# Fitting an antibody to a cyanobacterial anti-sigma factor antagonist

The surface this antibody covers is a stretch of helix and the loops beside it, with exposed hydrophobic side chains among polar and charged ones. It belongs to an anti-sigma factor antagonist from Cyanobacteriota, and the binder is an Fv, a pair of heavy and light variable domains. Nothing here has been assayed: every structure and every effect on binding is a model's prediction.

Target sequence: MEFRNFNQPIVLQPHNCLDSQAGSLLQKQLAEIVPDRHKLWVIDMAAVDFIDSSGICALVGGLNAARHRGCRLVICNLSATVRLIFEITQLDQLFEIFDSFEQVISTETPALVA

Starting Fv: VH: QVQLQESGPGLVKPSETLSLTCTVSGFNIGSAIIHWVRQAPGKGLEWLGVITGFGITRYNTPFTSRLTISVDTSKNQFSLKLSSVTAADTAVYYCAREVEAALLHWGQGTLVTVSS VL: EIVLTQSPDFQSVTPKEKVTITCRASQSVRNKLHWYQQKPDQSPKLLIKHASTLESGIPSRFSGSGSGTDFTLTINSLEAEDAATYYCQQSEELPFTFGQGTKLEIK

Predicted complex (target, then binder):
């Protein structure tokens, strides 16, 4: 049984401080994504305690990369304090942000291939 | 080893400004998240606000007009100012460091009494 | 804001018995619920983070459970040193809020 273009989310989980080093690693991982298989890119921030300007730049760069490839980038599991950083910097208006990965999945309309 | 220590005057007159400092060591202040919490005598814990090491703040709604929280990274200090105090502001004041969304490291607290 | 209600307010218990303290949230906090112990004249001490994860250095007689709106702190074999006030606290959203506290006395 063969499947056509089945949308499989890819999940990246940065941890500790999303700084210059972690941001560079994230950008490298995003560049390696095969866009035909992974139309939904999920950045799971559950293990991230802090984000600096370099980490923010890496996330914005990832969003731009996803858009150029016809992919959607979403963020989930922000702590309340990291959410505050997003609100003050107006990144909450730029990114699609979900409370949890389950919320991401539950709002996804499955693509049916006949 | 992580340390936080609150300091301030102990006694403040009504209508004046309460000023406290939290001196910290043992972690990178620039990536720290510090909360202020107070506890009136015999009462529970009340969250006042939060500051990041880069100075992003949020205050609890009842305090937004009276509260200022700041950071001075060159001194390893976080500061709290509460203006127009009354007897209801008498409390032990704590600073606490957030790690993994929980308040892991606490100072020993400092009692501030508001009295004529 | 999210209101946390603890039960009971006060409990006097015999050493070596099991103690259960509950915390109910006015709306879901998922697993962003933490438990603190505060002994007289001391600052609060983190016991349990994220509903059920025991903080390093905390005795294994302490455990936590629950998710969403209903949470429980359990002390399986109470020791005299456990006499304290216990608070739950949510970090799902700002402002952070605390339960009103449960004072535990040992007999």
């Amino acid at each position: 049984m063969e499947f056509r273009n089945f949308n499989q989310p890819i999940v990246l989980q940065p941890h500790n401080c999303l700084d210059s080093q972690a941001g560079s690693l994230l950008q490298k991982q995003l560049a390696e994504i095969v866009p035909d298989r992974h139309k939904l890119w999920v950045i799971d921030m559950a293990a991230v305690d802090f984000i600096d300007s370099s980490g923010i730049c890496a996330l914005v760069g990832g969003l731009n990369a996803a858009r150029h490839r016809g992919c959607r980038l979403v963020i989930c599991n922000l702590s309340a304090t990291v959410r505050l950083i997003f609100e003050i910097t107006q990144l909450d208006q730029l990114f699609e942000i979900f409370d949890s990965f389950e919320q991401v999945i539950s709002t996804e309309t499955p693509a049916l291939v006949a | 080893q992580v340390q936080l220590q609150e300091s301030g005057p102990g006694l403040v007159k009504p209508s004046e400004t309460l000023s406290l400092t939290c001196t910290v060591s043992g972690f990178n202040i620039g990536s720290a998240i510090i909360h202020w919490v107070r506890q009136a005598p015999g009462k529970g814990l009340e969250w006042l606000g939060v500051i990041t090491g880069f100075g992003i703040t949020r205050y609890n709604t009842p305090f937004t007009s009276r509260l200022t929280i700041s950071v001075d990274t060159s001194k390893n200090q976080f500061s709290l100012k509460l203006s127009s105090v009354t007897a209801a502001d008498t409390a032990v004041y704590y600073c606490a460091r957030e790690v993994e969304a929980a308040l892991l490291h606490w100072g020993q607290g400092t009692l501030v009494t508001v009295s004529s | 804001e999210i209101v946390l209600t603890q039960s009971p307010d006060f409990q006097s218990v015999t050493p070596k018995e099991k103690v259960t303290i509950t915390c109910r949230a006015s709306q879901s906090v998922r697993n962003k619920l933490h438990w603190y112990q505060q002994k007289p004249d001391q600052s609060p001490k983190l016991l349990i983070k994220h509903a059920s994860t025991l903080e390093s250095g905390i005795p294994s007689r302490f455990s936590g459970s629950g998710s969403g709106t209903d949470f429980t702190l359990t002390i399986n074999s109470l020791e005299a040193e456990d006499a304290a006030t216990y608070y739950c606290q949510q970090s799902e959203e700002l402002p952070f809020t605390f339960g009103q506290g449960t004072k535990l006395e040992i007999k």

Binder residues carry the prefix H: or L: for the heavy or light chain, and target residues have no prefix. Numbering runs sequentially along each chain and follows no antibody scheme. Each mutant is compared with the parent sequence, meaning the best design up to that point.

## CDR-L3 near Ala80

The replacement L:S91G leaves the Fv about as likely to bind as before, by the model. L:Ser91, in the light chain's third binding loop (CDR-L3), only grazes Ala80 of the target helix, and glycine does the same. The serine side chain apparently contributes little, but removing it brings no advantage, so the parent sequence stays as it is.

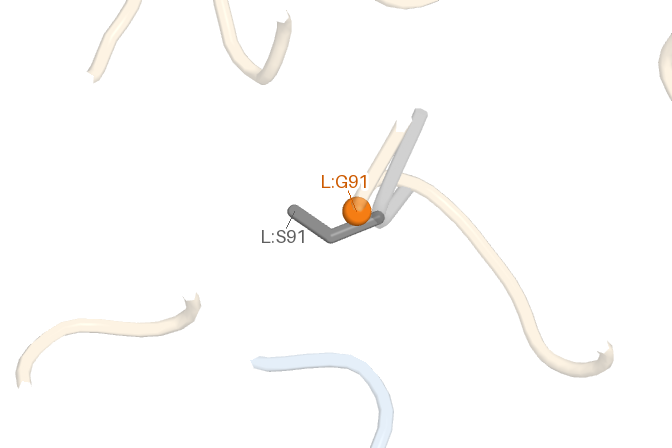
The site of L:S91G, with the old residue in gray and the new in orange; target residues, blue in the close-ups, are too distant to be drawn here. Each close-up shows one of several predicted models, with close polar atoms joined by dashes; some don't hold up in repeat predictions, and the text doesn't count them.

With L:L94G, the model finds the mutant far less likely to bind. L:Leu94 rests against Ala80 and Leu84, and once it becomes glycine the Fv can no longer be placed reliably on the target. The likely cause is the loss of hydrophobic cover for those two residues, perhaps compounded by a more flexible loop. Leucine is kept.

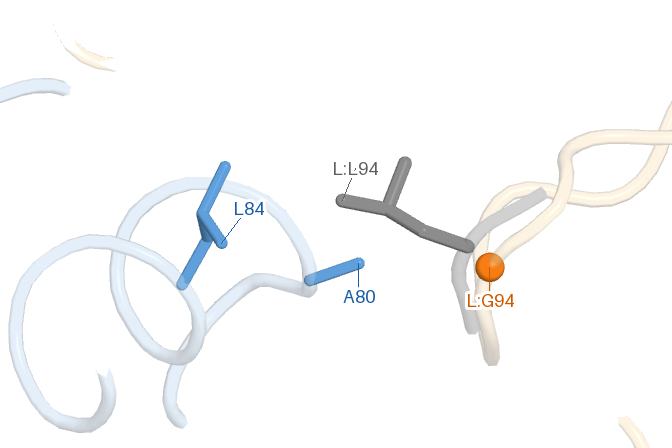
L:L94G, superimposed on the parent's pose, with target residues Ala80 and Leu84.

## CDR-H2 along the helix

In the heavy chain, H:T52Y makes binding far less likely, by the model. The small H:Thr52 sits against Ile85, whereas the tyrosine mutant has no dependable binding geometry. A plausible reading is that a large, rigid ring cannot fit this close to the helix without displacing its neighbors. Threonine stays.

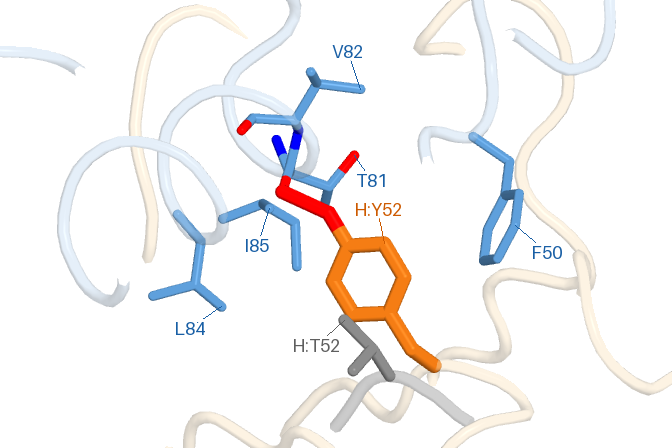
H:T52Y with target residues Phe50, Thr81, Val82, Leu84 and Ile85.

The H:V50D mutant is far less likely to bind than the parent sequence, according to the model. H:Val50 makes only glancing contact with Leu84, yet aspartate here leaves the whole complex uncertain. That small contact hardly explains so large an effect. The carboxylate may be costly to shield from water, or valine may support the surrounding loops. The replacement is dropped.

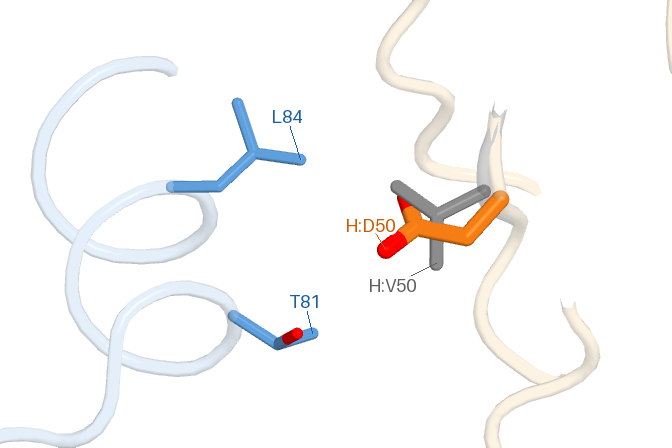
H:V50D, overlaid on the parent's pose, with target residues Thr81 and Leu84.

By the model, H:R58G leaves the Fv far less likely to bind. H:Arg58 does two jobs, lying against Leu84 and forming a salt bridge with Glu87. Arginine suits such a boundary because it has a hydrocarbon stem and a charged tip. Glycine loses the salt bridge and scarcely reaches Leu84. Since both interactions suffer together, their shares cannot be separated. Arginine is retained.

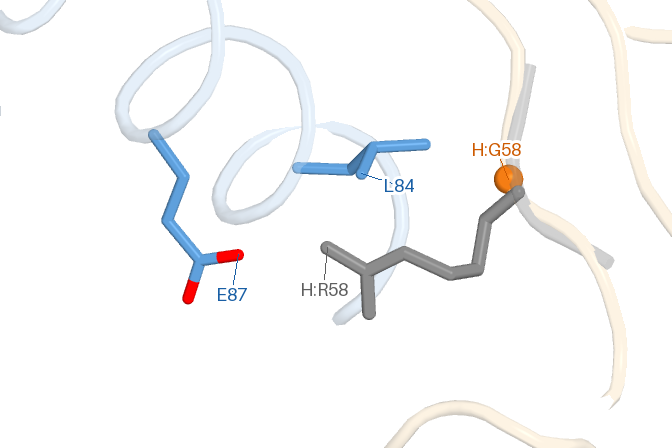
H:R58G beside target residues Leu84 and Glu87.

H:I56L gives a mutant that the model considers less likely to bind. Isoleucine and leucine both meet Leu84, Ile85 and Ile88, the hydrophobic face of the helix, but elsewhere H:Ile33 loses its contact with Phe50. The two side chains are isomers that branch at different carbons, so a change of shape may be shifting how the heavy chain sits. The parent sequence keeps isoleucine.

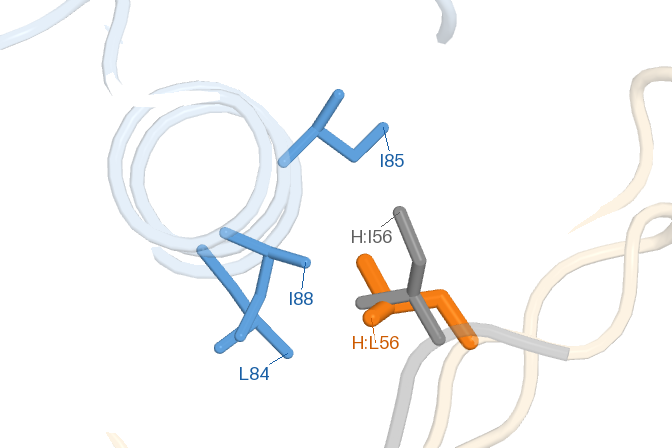
H:I56L with target residues Leu84, Ile85 and Ile88.

## The light chain, from Asp99 to the helix

With L:R30N, binding becomes less likely in the model. L:Arg30, in CDR-L1, lies against Asp99 and hydrogen-bonds to its backbone, although it also sits near the positive Arg83. Asparagine removes that like-charge pairing but makes no consistent contact with the target, and H:Ile33 again loses Phe50. The arginine's reach seems to be worth more than any repulsion costs, and it stays.

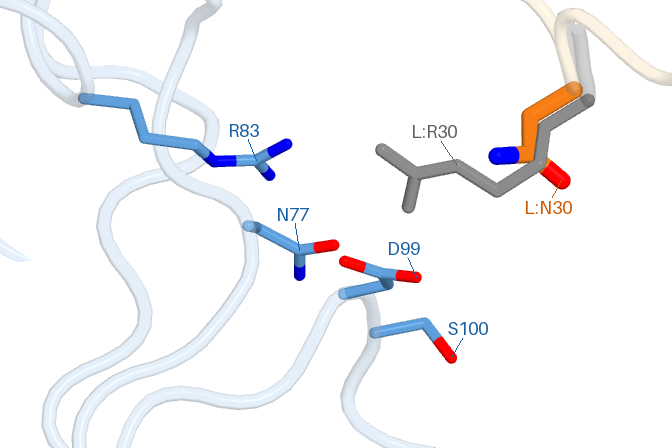
L:R30N with target residues Asn77, Arg83, Asp99 and Ser100.

The model rates the L:L94R mutant far less likely to bind. Where leucine covers Ala80 and Leu84, arginine yields no trustworthy arrangement of the complex. Taken with the glycine mutant, this suggests that the position needs a nonpolar side chain of about leucine's size, and that a long, charged one is no substitute. L:Leu94 remains.

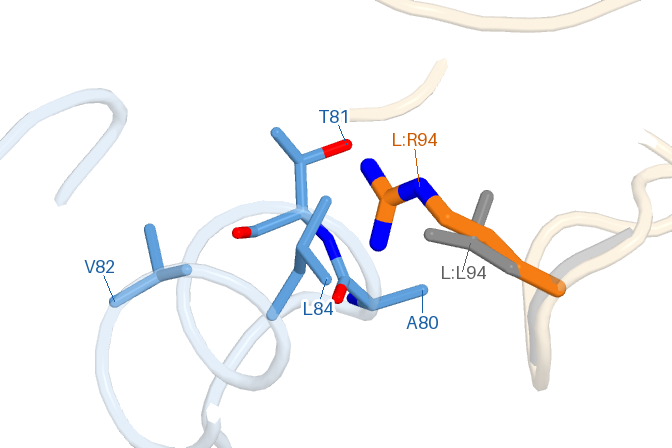
L:L94R, placed on the parent's pose, with target residues Ala80, Thr81, Val82 and Leu84.

After L:E92D, the predicted likelihood of binding is essentially unchanged. L:Glu92 makes a backbone hydrogen bond with Arg83, while the shorter aspartate merely brushes Ala80. That hydrogen bond appears dispensable, at least when the negative charge is preserved. The replacement is not carried forward.

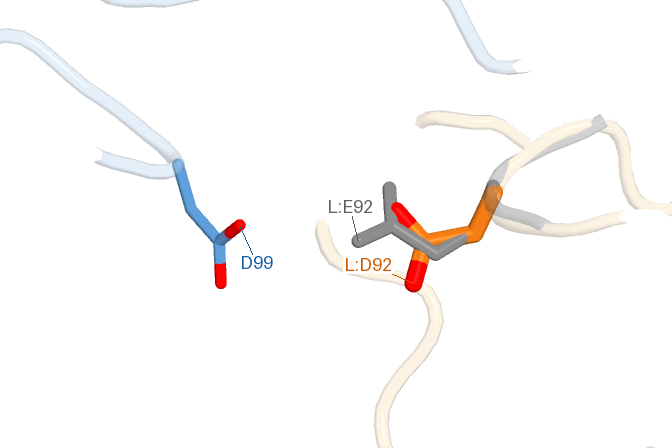
L:E92D with target residue Asp99.

## The heavy-chain loops around Asp49 and Phe50

The H:T52I mutant is about as likely to bind as the parent sequence, by the model. Threonine contacts only Ile85, whereas isoleucine also reaches Phe50, Thr81 and Leu84, and H:Glu98 gains packing against Thr81. However, both H:Ile33 and H:Phe54 lose Phe50, so gains and losses may cancel. Isoleucine branches at the same carbon as threonine and is smaller than tyrosine, which could explain why it is tolerated. Threonine is kept.

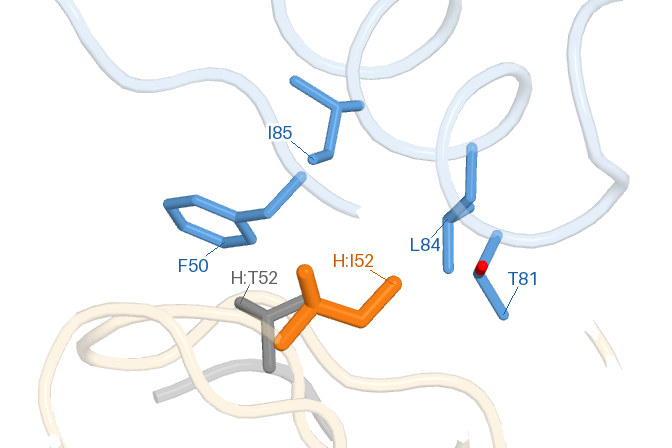
H:T52I among target residues Phe50, Thr81, Leu84 and Ile85.

H:E100R makes the Fv more likely to bind, by the model. H:Glu100, in CDR-H3, has a backbone hydrogen bond with Asp49, which puts one acidic residue beside another. Arginine preserves that bond, adds a salt bridge to Asp49 and lies against Ala47. Complementing the target's charge probably accounts for much of the gain. This mutant becomes the parent sequence.

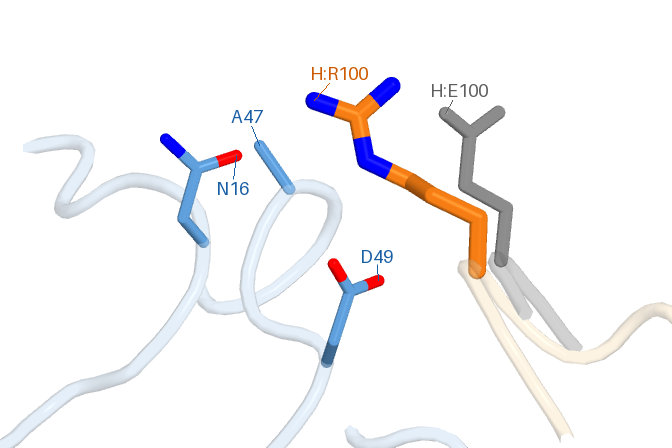
H:E100R with target residues Asn16, Ala47 and Asp49.

On that background, the model finds H:F54N more likely to bind. In the current parent sequence H:Phe54 touches both Phe50 and Ile85, and asparagine keeps only Phe50, so the contacts do not explain the improvement. A smaller, polar residue may simply suit this part of CDR-H2 better. H:Asn54 is carried forward with H:Arg100.

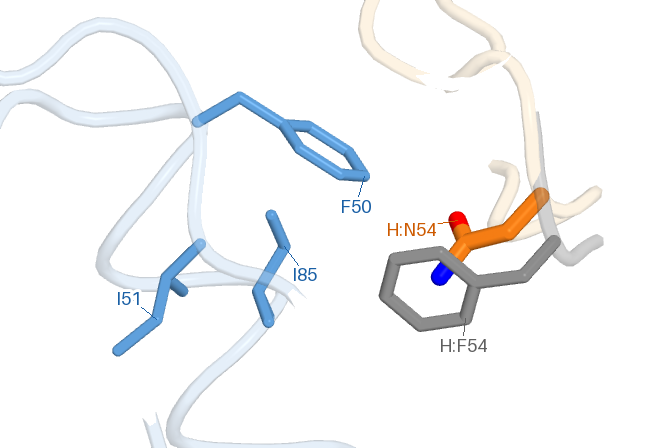
H:F54N with target residues Phe50, Ile51 and Ile85.

## CDR-H3 and CDR-H1 against the target's loops

H:A101M makes no clear difference to the modelled likelihood of binding. H:Ala101 is just within reach of Asp49 and Ser79. Methionine settles against Ala46 and Ser79, and H:Ile33 picks up contact with Phe50. The extra packing brings no evident benefit, possibly because holding a flexible side chain still has its own cost. Methionine is not adopted.

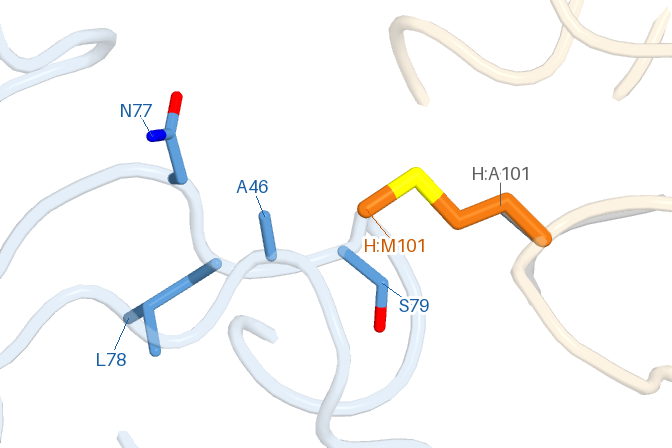
H:A101M with target residues Ala46, Asn77, Leu78 and Ser79.

At the same position, H:A101E is more likely to bind than the parent sequence, by the model. Glutamate turns alanine's marginal contact with Ser79 into packing, and elsewhere L:Glu92 no longer sits close to the similarly charged Asp99. Methionine also reaches Ser79, so that contact alone is an unlikely explanation. The eased repulsion or glutamate's polarity may matter more. H:Glu101 joins the parent sequence.

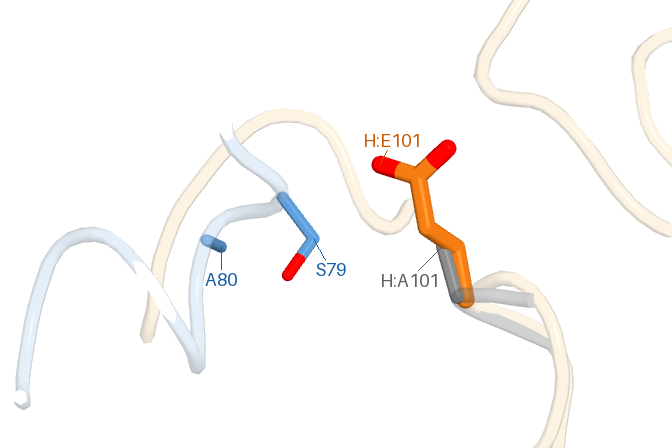
H:A101E beside target residues Ser79 and Ala80.

With H:S31V, the Fv is less likely to bind, according to the model. H:Ser31, in CDR-H1, rests on Phe50, and valine keeps that contact while adding Cys17. The contacts give no reason for the decline, though a branched, nonpolar side chain may fit this loop less comfortably than a small hydroxyl-bearing one. Serine stays.

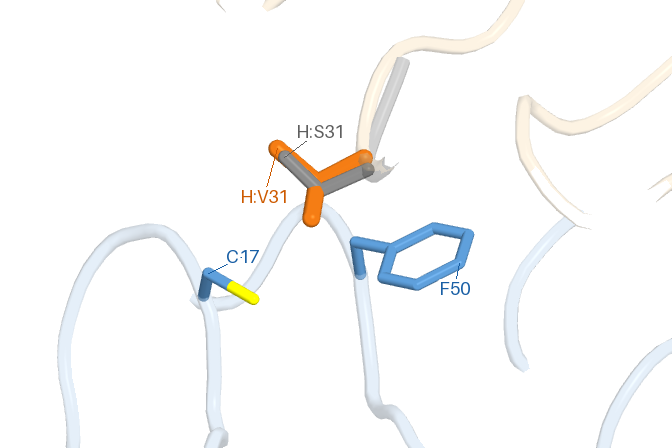
H:S31V with target residues Cys17 and Phe50.

## The whole interface

The best design of the series carries H:E100R, H:F54N and H:A101E. By the model, it is far more likely to bind than the starting Fv, and its interface is predicted with confidence.

Final Fv: VH: QVQLQESGPGLVKPSETLSLTCTVSGFNIGSAIIHWVRQAPGKGLEWLGVITGNGITRYNTPFTSRLTISVDTSKNQFSLKLSSVTAADTAVYYCAREVREALLHWGQGTLVTVSS VL: EIVLTQSPDFQSVTPKEKVTITCRASQSVRNKLHWYQQKPDQSPKLLIKHASTLESGIPSRFSGSGSGTDFTLTINSLEAEDAATYYCQQSEELPFTFGQGTKLEIK

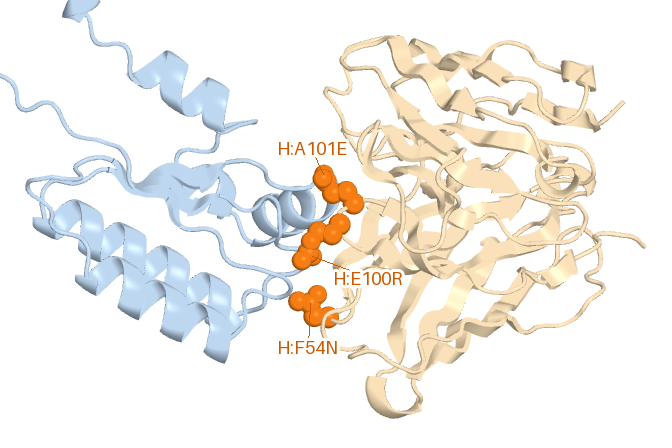
The final complex, with the target in pale blue, the binder in pale orange and the side chains from H:F54N, H:E100R and H:A101E as orange spheres.

Along the helix, the predictions favor well-fitted aliphatic side chains: L:Leu94 over Ala80 and Leu84, and H:Ile56 over Leu84, Ile85 and Ile88. Beside them, they favor nonpolar H:Val50 and a compact branched residue, threonine or isoleucine, at H:52. H:Ile33 and H:Glu98 also meet Thr81, although no mutant tests them.

Around this hydrophobic center, the predictions favor arginines that reach acidic target residues: H:Arg58 to Glu87, H:Arg100 to Asp49, and L:Arg30 to the backbone of Asp99. Against the target's loops they also prefer polar residues, with H:Ser31 and H:Asn54 on Phe50 and H:Glu101 on Ser79.

The changes to avoid, by the model, are glycine or arginine at L:94, aspartate at H:50, a bulky ring at H:52, leucine at H:56, and loss of the arginines' reach. Extra hydrophobic contact alone is a poor guide on this surface, since it brings no predicted gain at H:31, H:52 or H:101.